Mutating a nanobody against translation initiation factor 1A

The target is the S1-like domain of translation initiation factor 1A from Methanosphaera stadtmanae.

Target sequence: IRVRSPRRGEIPGVVEQILGHGKLKVRCNDKQIRLCRIPGKMKKRIWIREGDVVLVKPWDFQSDEKADVIWRYT

Starting nanobody, numbered sequentially along its chain: QVQLVESGGGMVQPGGSLRLSCAASGFTFSSYSMSWVRRAPGKGPEWVSYINRDGDLTDYADSVKGRFTISRDNAKNTLYLQMNSLKPEDTALYYCARSKFFTRDLAKLIWGQGTQVTVSS

The predicted pose of the binder on its target:
């Protein structure tokens, strides 16, 4: 069973809301909420639902509000 | 100088609706996150809602989820709170508040003057 450990700068969080158009509201372990983008390749492979635990990478710009999803934990 | 001026409060019966406005000046409104905070009679302040600078990320206290909607118009430097299905427990002085990022920590907010909402039979 593969487990993806968070690396430096990567933050786990819980998907609180599906916002449509590949966007999620994620409540992150650093106490922030972020608008997270699901990358297009991942959207085709992976179904993300409310309550899922995800790993996100904050953007360089607006890093306290925006991130990309990089992993979905099962 | 930073000014936040709330309006739209009033008296309403339970189940009614009100829309609050907050006019912002003295800073670049679109560069800041905004919150609504309320203070009920005899109680300490309570965070109510949050909206990020672009308006595409929001959060709500559990007590108001599904009934209140925060929004903003950056072209008009105005923050809004649509309050539906009002309850007597919503009676409070409502403040517009500014912060740089998401926080429920009231000490990190810059507050306005407040507008009174009274929900009573």
């Amino acid at each position: 069973i593969r487990v993806r450990s968070p690396r430096r700068g990567e933050i786990p969080g819980v998907v609180e809301q599906i916002l449509g158009h590949g966007k999620l509201k994620v409540r992150c372990n650093d106490k922030q909420i972020r608008l997270c983008r699901i990358p297009g390749k991942m959207k085709k492979r992976i179904w993300i639902r409310e309550g899922d635990v995800v790993l996100v990478k904050p953007w360089d710009f607006q890093s306290d509000e925006k991130a990309d999803v990089i992993w979905r934990y099962t | 100088q930073v000014q936040l001026v709330e309006s739209g409060g009033g008296m309403v019966q339970p189940g009614g609706s009100l829309r609050l406005s907050c006019a912002a000046s003295g800073f670049t409104f679109s560069s800041y996150s905004m919150s609504w905070v309320r203070r009920a009679p005899g109680k300490g302040p309570e965070w109510v809602s949050y909206i990020n600078r672009d308006g595409d990320l929001t959060d709500y206290a559990d007590s108001v989820k599904g009934r209140f909607t925060i929004s903003r118009d950056n072209a008009k430097n105005t923050l809004y709170l649509q309050m539906n299905s009002l309850k007597p427990e919503d009676t409070a002085l409502y403040y517009c508040a500014r912060s740089k990022f998401f926080t429920r920590d009231l000490a990190k907010l810059i507050w306005g003057q407040g507008t009174q909402v009274t929900v009573s039979s």

All structures and changes in binding described here come from a computer model that scores predicted interfaces, and none is measured.

The first variant puts aspartate in place of the nanobody's Phe102, and it is far inferior to the starting design by the score. Phe102, in the CDR3 loop, rests against target Ile33 and makes a backbone hydrogen bond to target Gln32. With aspartate, the model finds no reliable pose, perhaps because a small charged group is a poor partner for isoleucine.

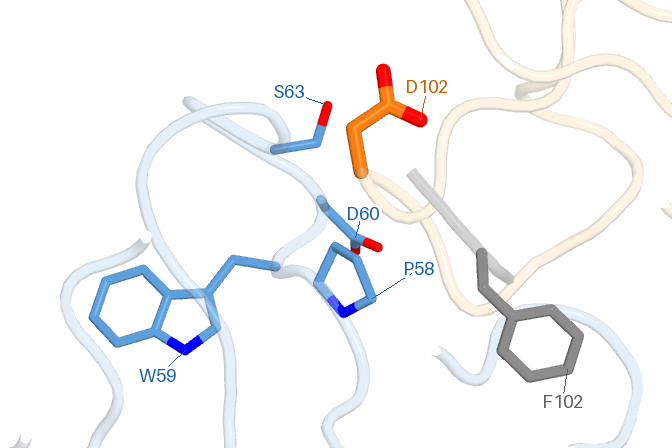
Aspartate (orange) in place of Phe102 (gray), with the old binder laid onto the new pose and target Pro58, Trp59, Asp60 and Ser63 in blue. Throughout, dashed lines are the polar contacts of just the one model drawn; the discussion ignores those that don't recur across predictions.

Tyrosine in place of Asp54 is predicted to be very harmful. This CDR2 aspartate forms a salt bridge with target Lys66, which a bulky, neutral ring cannot reproduce. The variant's placement is too uncertain to say what the tyrosine touches.

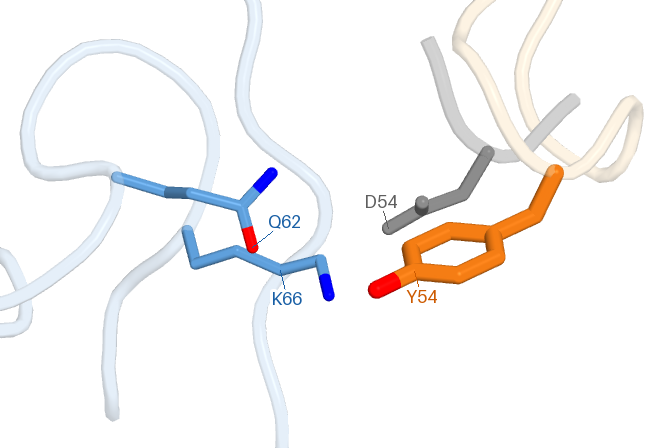
Tyrosine in place of Asp54, with target Gln62 and Lys66.

Leucine in place of Phe101 is predicted to be harmless but brings no gain, so the starting design remains the running best. Both side chains lie against target Asp64, suggesting that this CDR3 contact does not need an aromatic ring.

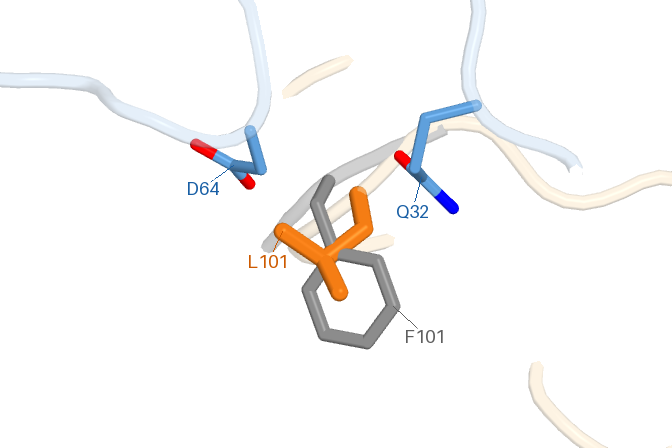
Leucine in place of Phe101, with target Gln32 and Asp64.

With methionine in place of Asp59, the design is far inferior by the score. Asp59, in CDR2, forms salt bridges with target Lys25 and Arg27 and touches target Ile33, though it also sits near the like charge of target Glu16. The methionine variant has no dependable pose, so the bridges probably outweigh that repulsion.

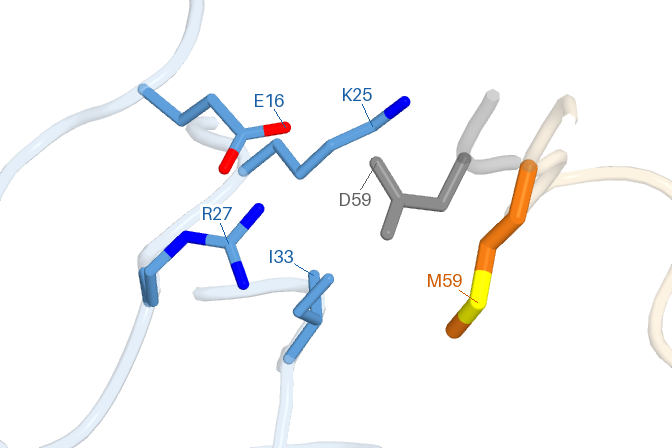
Methionine in place of Asp59, with target Glu16, Lys25, Arg27 and Ile33.

Methionine in place of Tyr50, in CDR2, is predicted to be harmful. The tyrosine leans on target Ile33, whereas methionine keeps no consistent contact. Although binder Leu57 and Thr58 gain contacts, binder Asp54 and Asp56 lose their salt bridges to target Lys66. The ring may therefore help position the whole loop.

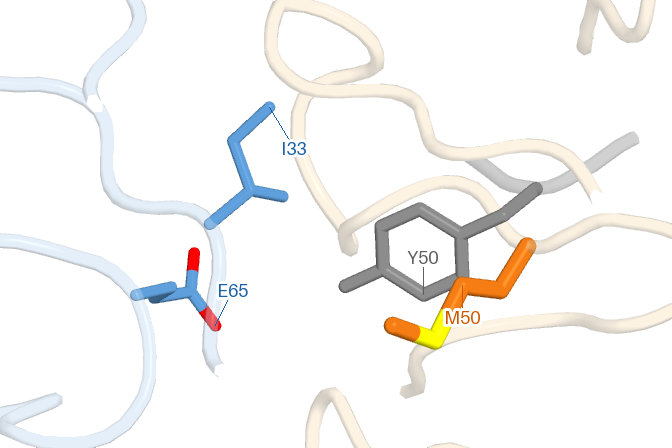
Methionine in place of Tyr50, with target Ile33 and Glu65.

A variant with serine in place of Arg53 is slightly superior by the score and becomes the running best. The CDR2 arginine touches target Gln62 and forms a salt bridge with target Glu65. Serine instead hydrogen-bonds to that glutamate through both side chain and backbone, and binder Phe101 gains contact with target Gln32. Short, well-placed hydrogen bonds may suit this spot better than a long, flexible charge.

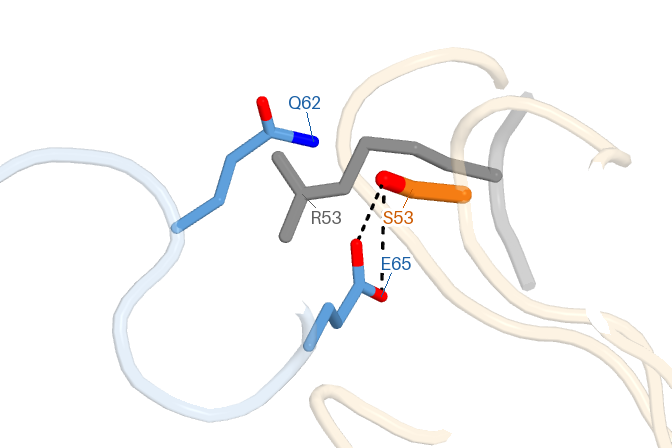
Serine in place of Arg53, with target Gln62 and Glu65.

Phenylalanine in place of Asn52 is predicted to be harmful. The CDR2 asparagine sits against target Glu65, and the ring reaches target Arg34 and Leu35 as well. Despite new hydrogen bonds elsewhere, binder Leu57 loses its packing against target Lys25, Ile33 and Arg34, and binder Asp54 nears the like charge of target Glu65. The larger residue seems to gain contacts at its neighbors' expense.

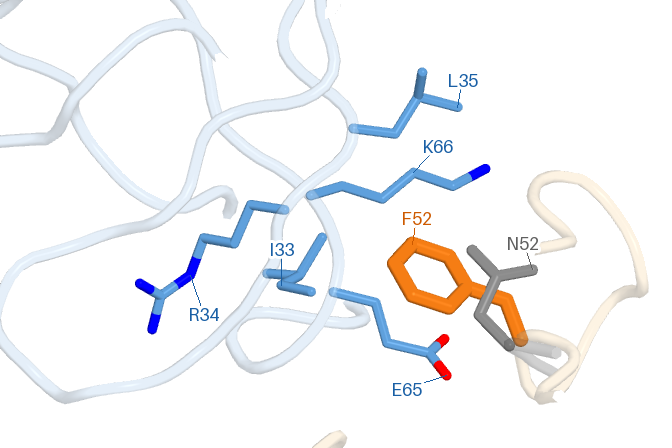
Phenylalanine in place of Asn52, with target Ile33, Arg34, Leu35, Glu65 and Lys66.

Glutamate in place of Asp54 gives a far inferior design by the score. Like aspartate, it hydrogen-bonds to target Gln62 and pairs with target Lys66. However, binder Asn52 and Ser53 lose their hold on target Glu65, which gains a hydrogen bond from binder Ser33. One extra methylene may be enough to shift the loop, even with the charge preserved.

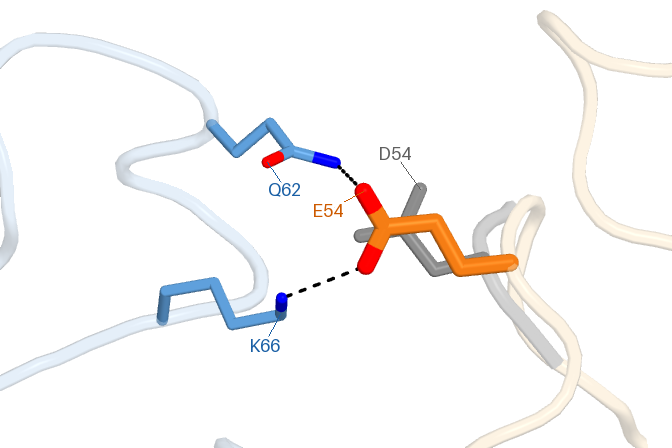
Glutamate in place of Asp54, with target Gln62 and Lys66.

Tryptophan in place of Asp54 is predicted to be very harmful. No trustworthy pose emerges to compare with the aspartate's bonds to target Gln62 and Lys66. A large, uncharged ring is plausibly a poor fit for this polar site.

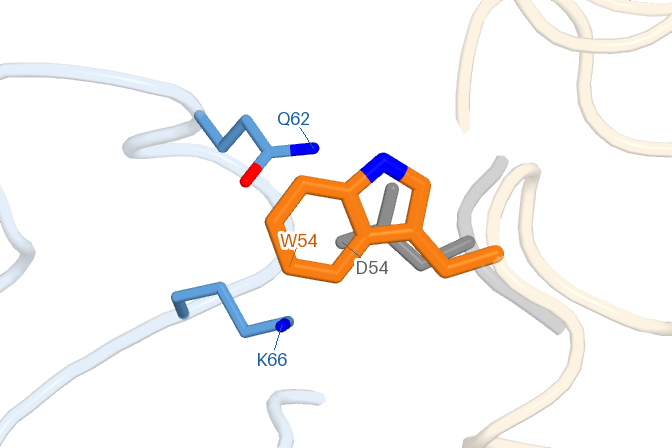
Tryptophan in place of Asp54, with target Gln62 and Lys66.

Serine in place of Phe101 is predicted to be helpful, and it joins Ser53 in the running best. The phenylalanine contacts target Gln32 and Asp64, while serine keeps only the latter. Less contact can thus score better, possibly because these polar target residues are better off without a large hydrophobic neighbor.

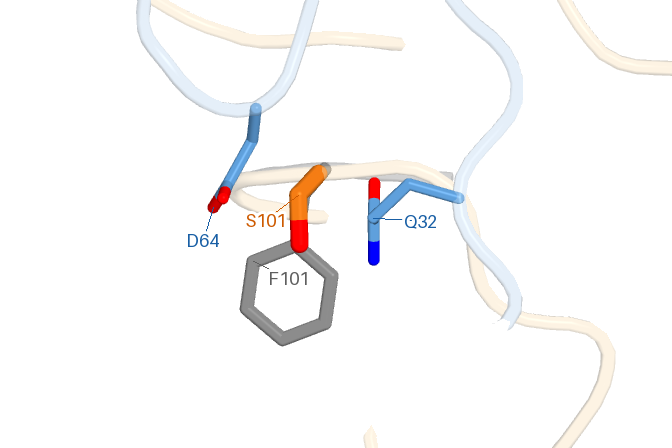
Serine in place of Phe101, with target Gln32 and Asp64.

Arginine in place of Ser53, which restores the original residue, is inferior by the score. In the running best, serine hydrogen-bonds to target Gln62 and Glu65. Arginine merely rests against the glutamine and does not recover its earlier salt bridge. Target Glu65 gains a hydrogen bond from binder Asn52 but now has the negative binder Asp54 nearby. This supports the idea that serine's own bonds matter.

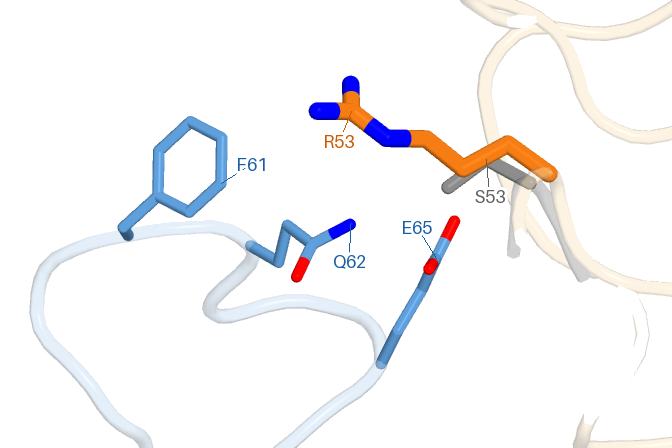
Arginine in place of Ser53, with target Phe61, Gln62 and Glu65.

Lysine in place of Asn52 is predicted to be very harmful. The asparagine lies against target Glu65, so a positive charge might seem attractive, yet the model cannot settle on a pose. Together with the phenylalanine result, this suggests limited room at the position.

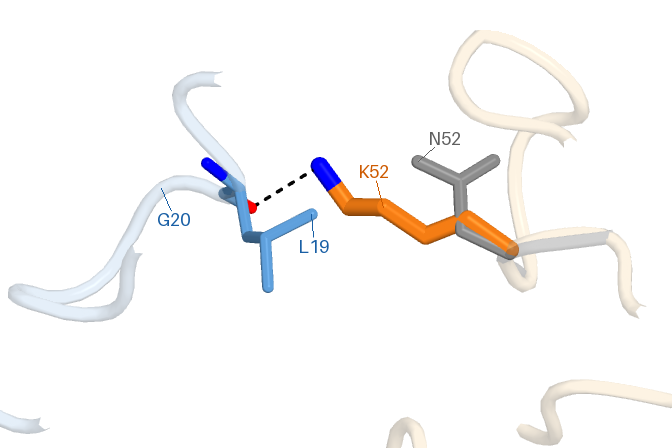
Lysine in place of Asn52, with the old binder laid onto the new pose and target Leu19 and Gly20 drawn.

Methionine in place of Asp59, now tried alongside Ser53 and Ser101, is far inferior by the score. It again removes the charge that pairs with target Lys25 and Arg27, and again no reliable pose results. The two serines apparently cannot make up for that loss.

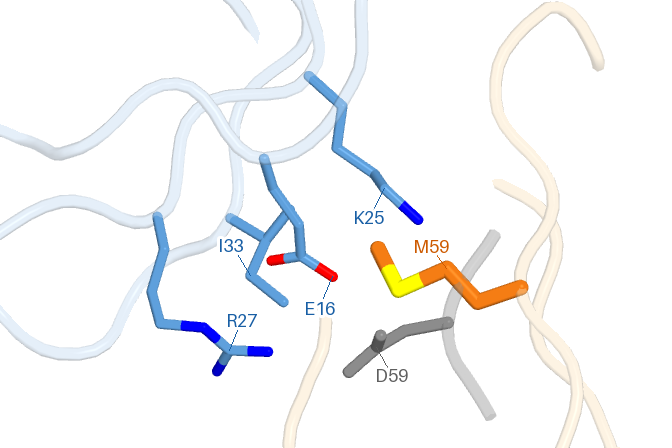
Methionine in place of Asp59, with target Glu16, Lys25, Arg27 and Ile33.

Glutamate in place of Lys100, in CDR3, is predicted to be very harmful. The lysine only grazes target Glu65 and the variant cannot be placed with confidence, so direct contacts explain little. Reversing a charge near the acidic target Asp64 and Glu65 could cause repulsion even without close contact.

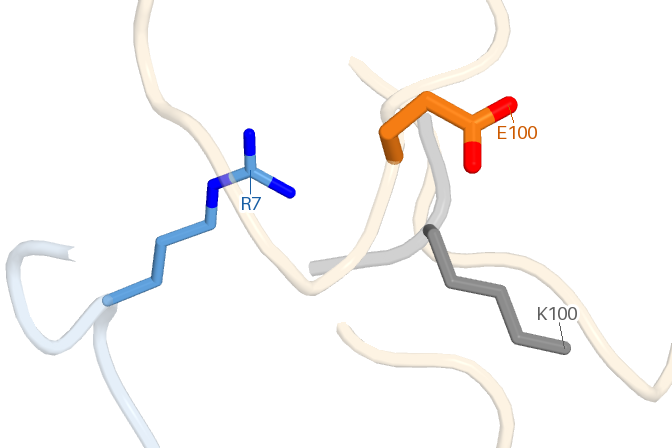
Glutamate in place of Lys100, with the old binder laid onto the new pose and target Arg7 drawn.

With glycine in place of Ser101, the variant is slightly superior by the score and takes over as the running best. Serine sits against target Asp64, whereas glycine just brushes target Gln32, Asp64 and Glu65. These contacts do not explain the gain, though glycine's backbone freedom might help the adjacent binder Phe102 settle.

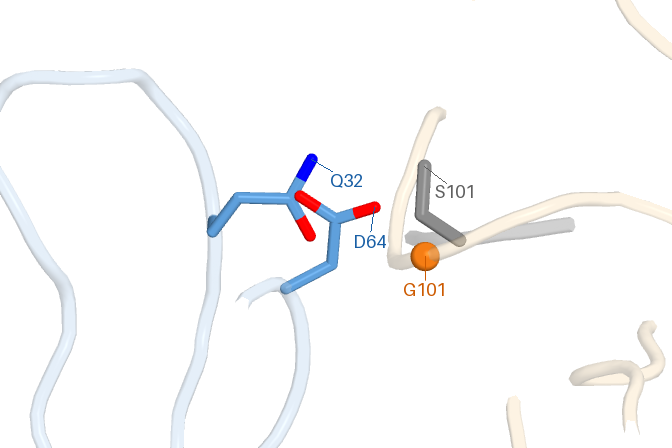
Glycine in place of Ser101, with target Gln32 and Asp64.

Leucine in place of Asp54 is predicted to be harmful. The hydrogen bond to target Gln62 and the salt bridge to target Lys66 give way to glancing contact with those residues and target Glu65. Leucine branches much as aspartate does, so shape without the carboxylate appears insufficient.

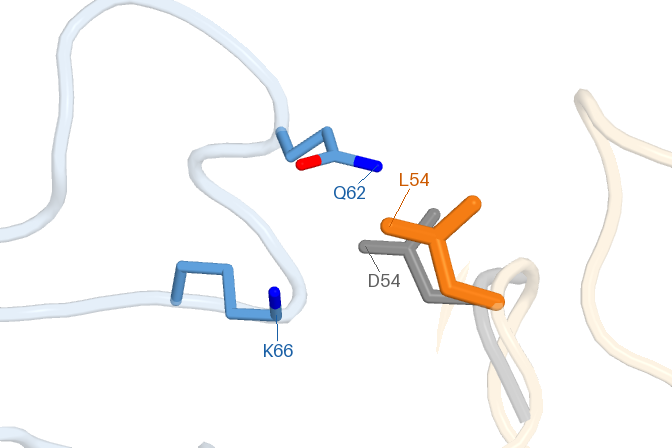
Leucine in place of Asp54, with target Gln62 and Lys66.

By the score, glutamine in place of Asp59 is inferior. It still touches target Ile33, but trades the salt bridges with target Lys25 and Arg27 for hydrogen bonds to target Glu16 and Lys25. Binder Tyr50 also loses contact with target Ile33, and binder Arg104 now lies by target Lys31 instead of Arg27. A polar amide seems to replace the charge better than methionine does, but only in part.

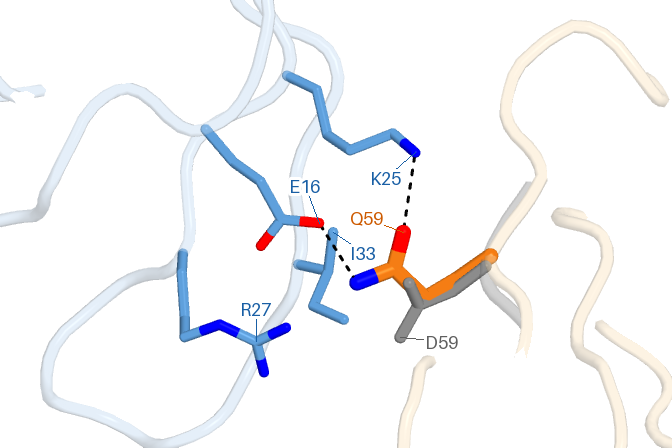
Glutamine in place of Asp59, with target Glu16, Lys25, Arg27 and Ile33.

Methionine in place of Phe102 is predicted to be harmful. It keeps the backbone hydrogen bond to target Gln32 and the packing against target Gln32 and Ile33, while binder Asp59 loses its packing against target Lys25. So small a change explains little, but a rigid ring may fit this surface better than a flexible chain.

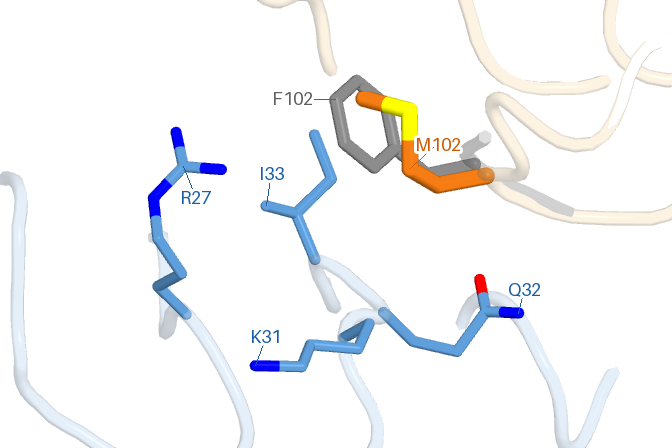
Methionine in place of Phe102, with target Arg27, Lys31, Gln32 and Ile33.

Valine in place of Phe102 is inferior by the score. The backbone hydrogen bond survives, but the packing against target Gln32 and Ile33 disappears, as does that of binder Asp59 against target Lys25. Valine is hydrophobic but probably too short to cover this patch.

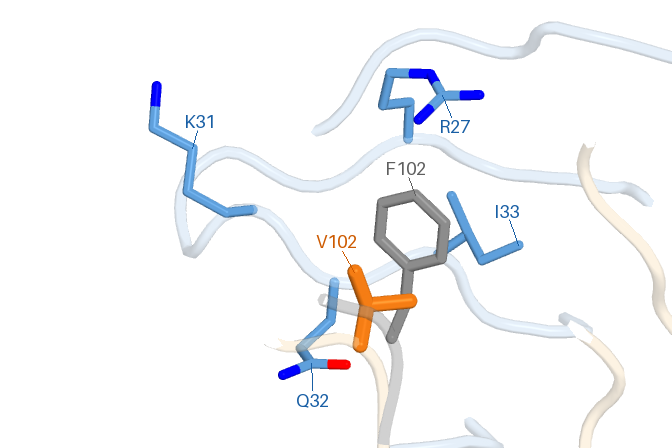
Valine in place of Phe102, with target Arg27, Lys31, Gln32 and Ile33.

The best design overall carries serine in place of Arg53 and glycine in place of Phe101. It is far superior to the starting design by the score, and its interface is predicted with moderate confidence.

Final sequence: QVQLVESGGGMVQPGGSLRLSCAASGFTFSSYSMSWVRRAPGKGPEWVSYINSDGDLTDYADSVKGRFTISRDNAKNTLYLQMNSLKPEDTALYYCARSKGFTRDLAKLIWGQGTQVTVSS

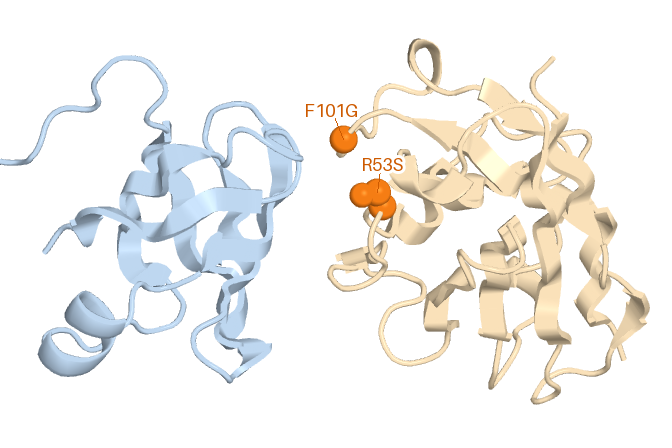
The whole final complex, with the target in pale blue, the binder in pale orange and the mutated positions 53 and 101 as orange spheres.

The predictions favor a binder whose CDR2 carries most of the interface and meets the target's positive residues with acidic side chains. Binder Asp54 and Asp56 pair with target Lys66, and binder Asp59 pairs with target Lys25 and Arg27. Every replacement tried at 54 and 59 is predicted to be harmful, even glutamate at 54, so length seems to count along with charge. Beside target Gln62 and Glu65, compact polar residues such as binder Asn52 and Ser53 are preferred.

Around target Ile33, the predictions favor aromatic rings at binder positions 50 and 102. Binder Leu57 also covers target Ile33 and Leu35, and binder Thr58 makes a backbone hydrogen bond to target Lys25, although positions 56 to 58 are untested. In CDR3, position 101 does best with little or no side chain, and lysine is much preferred to glutamate at 100.

The changes to avoid, by these predictions, are long or bulky side chains at binder positions 52 to 54, loss of the tested aspartates or of the rings at 50 and 102, and mutations that win local contacts while dislodging their neighbors.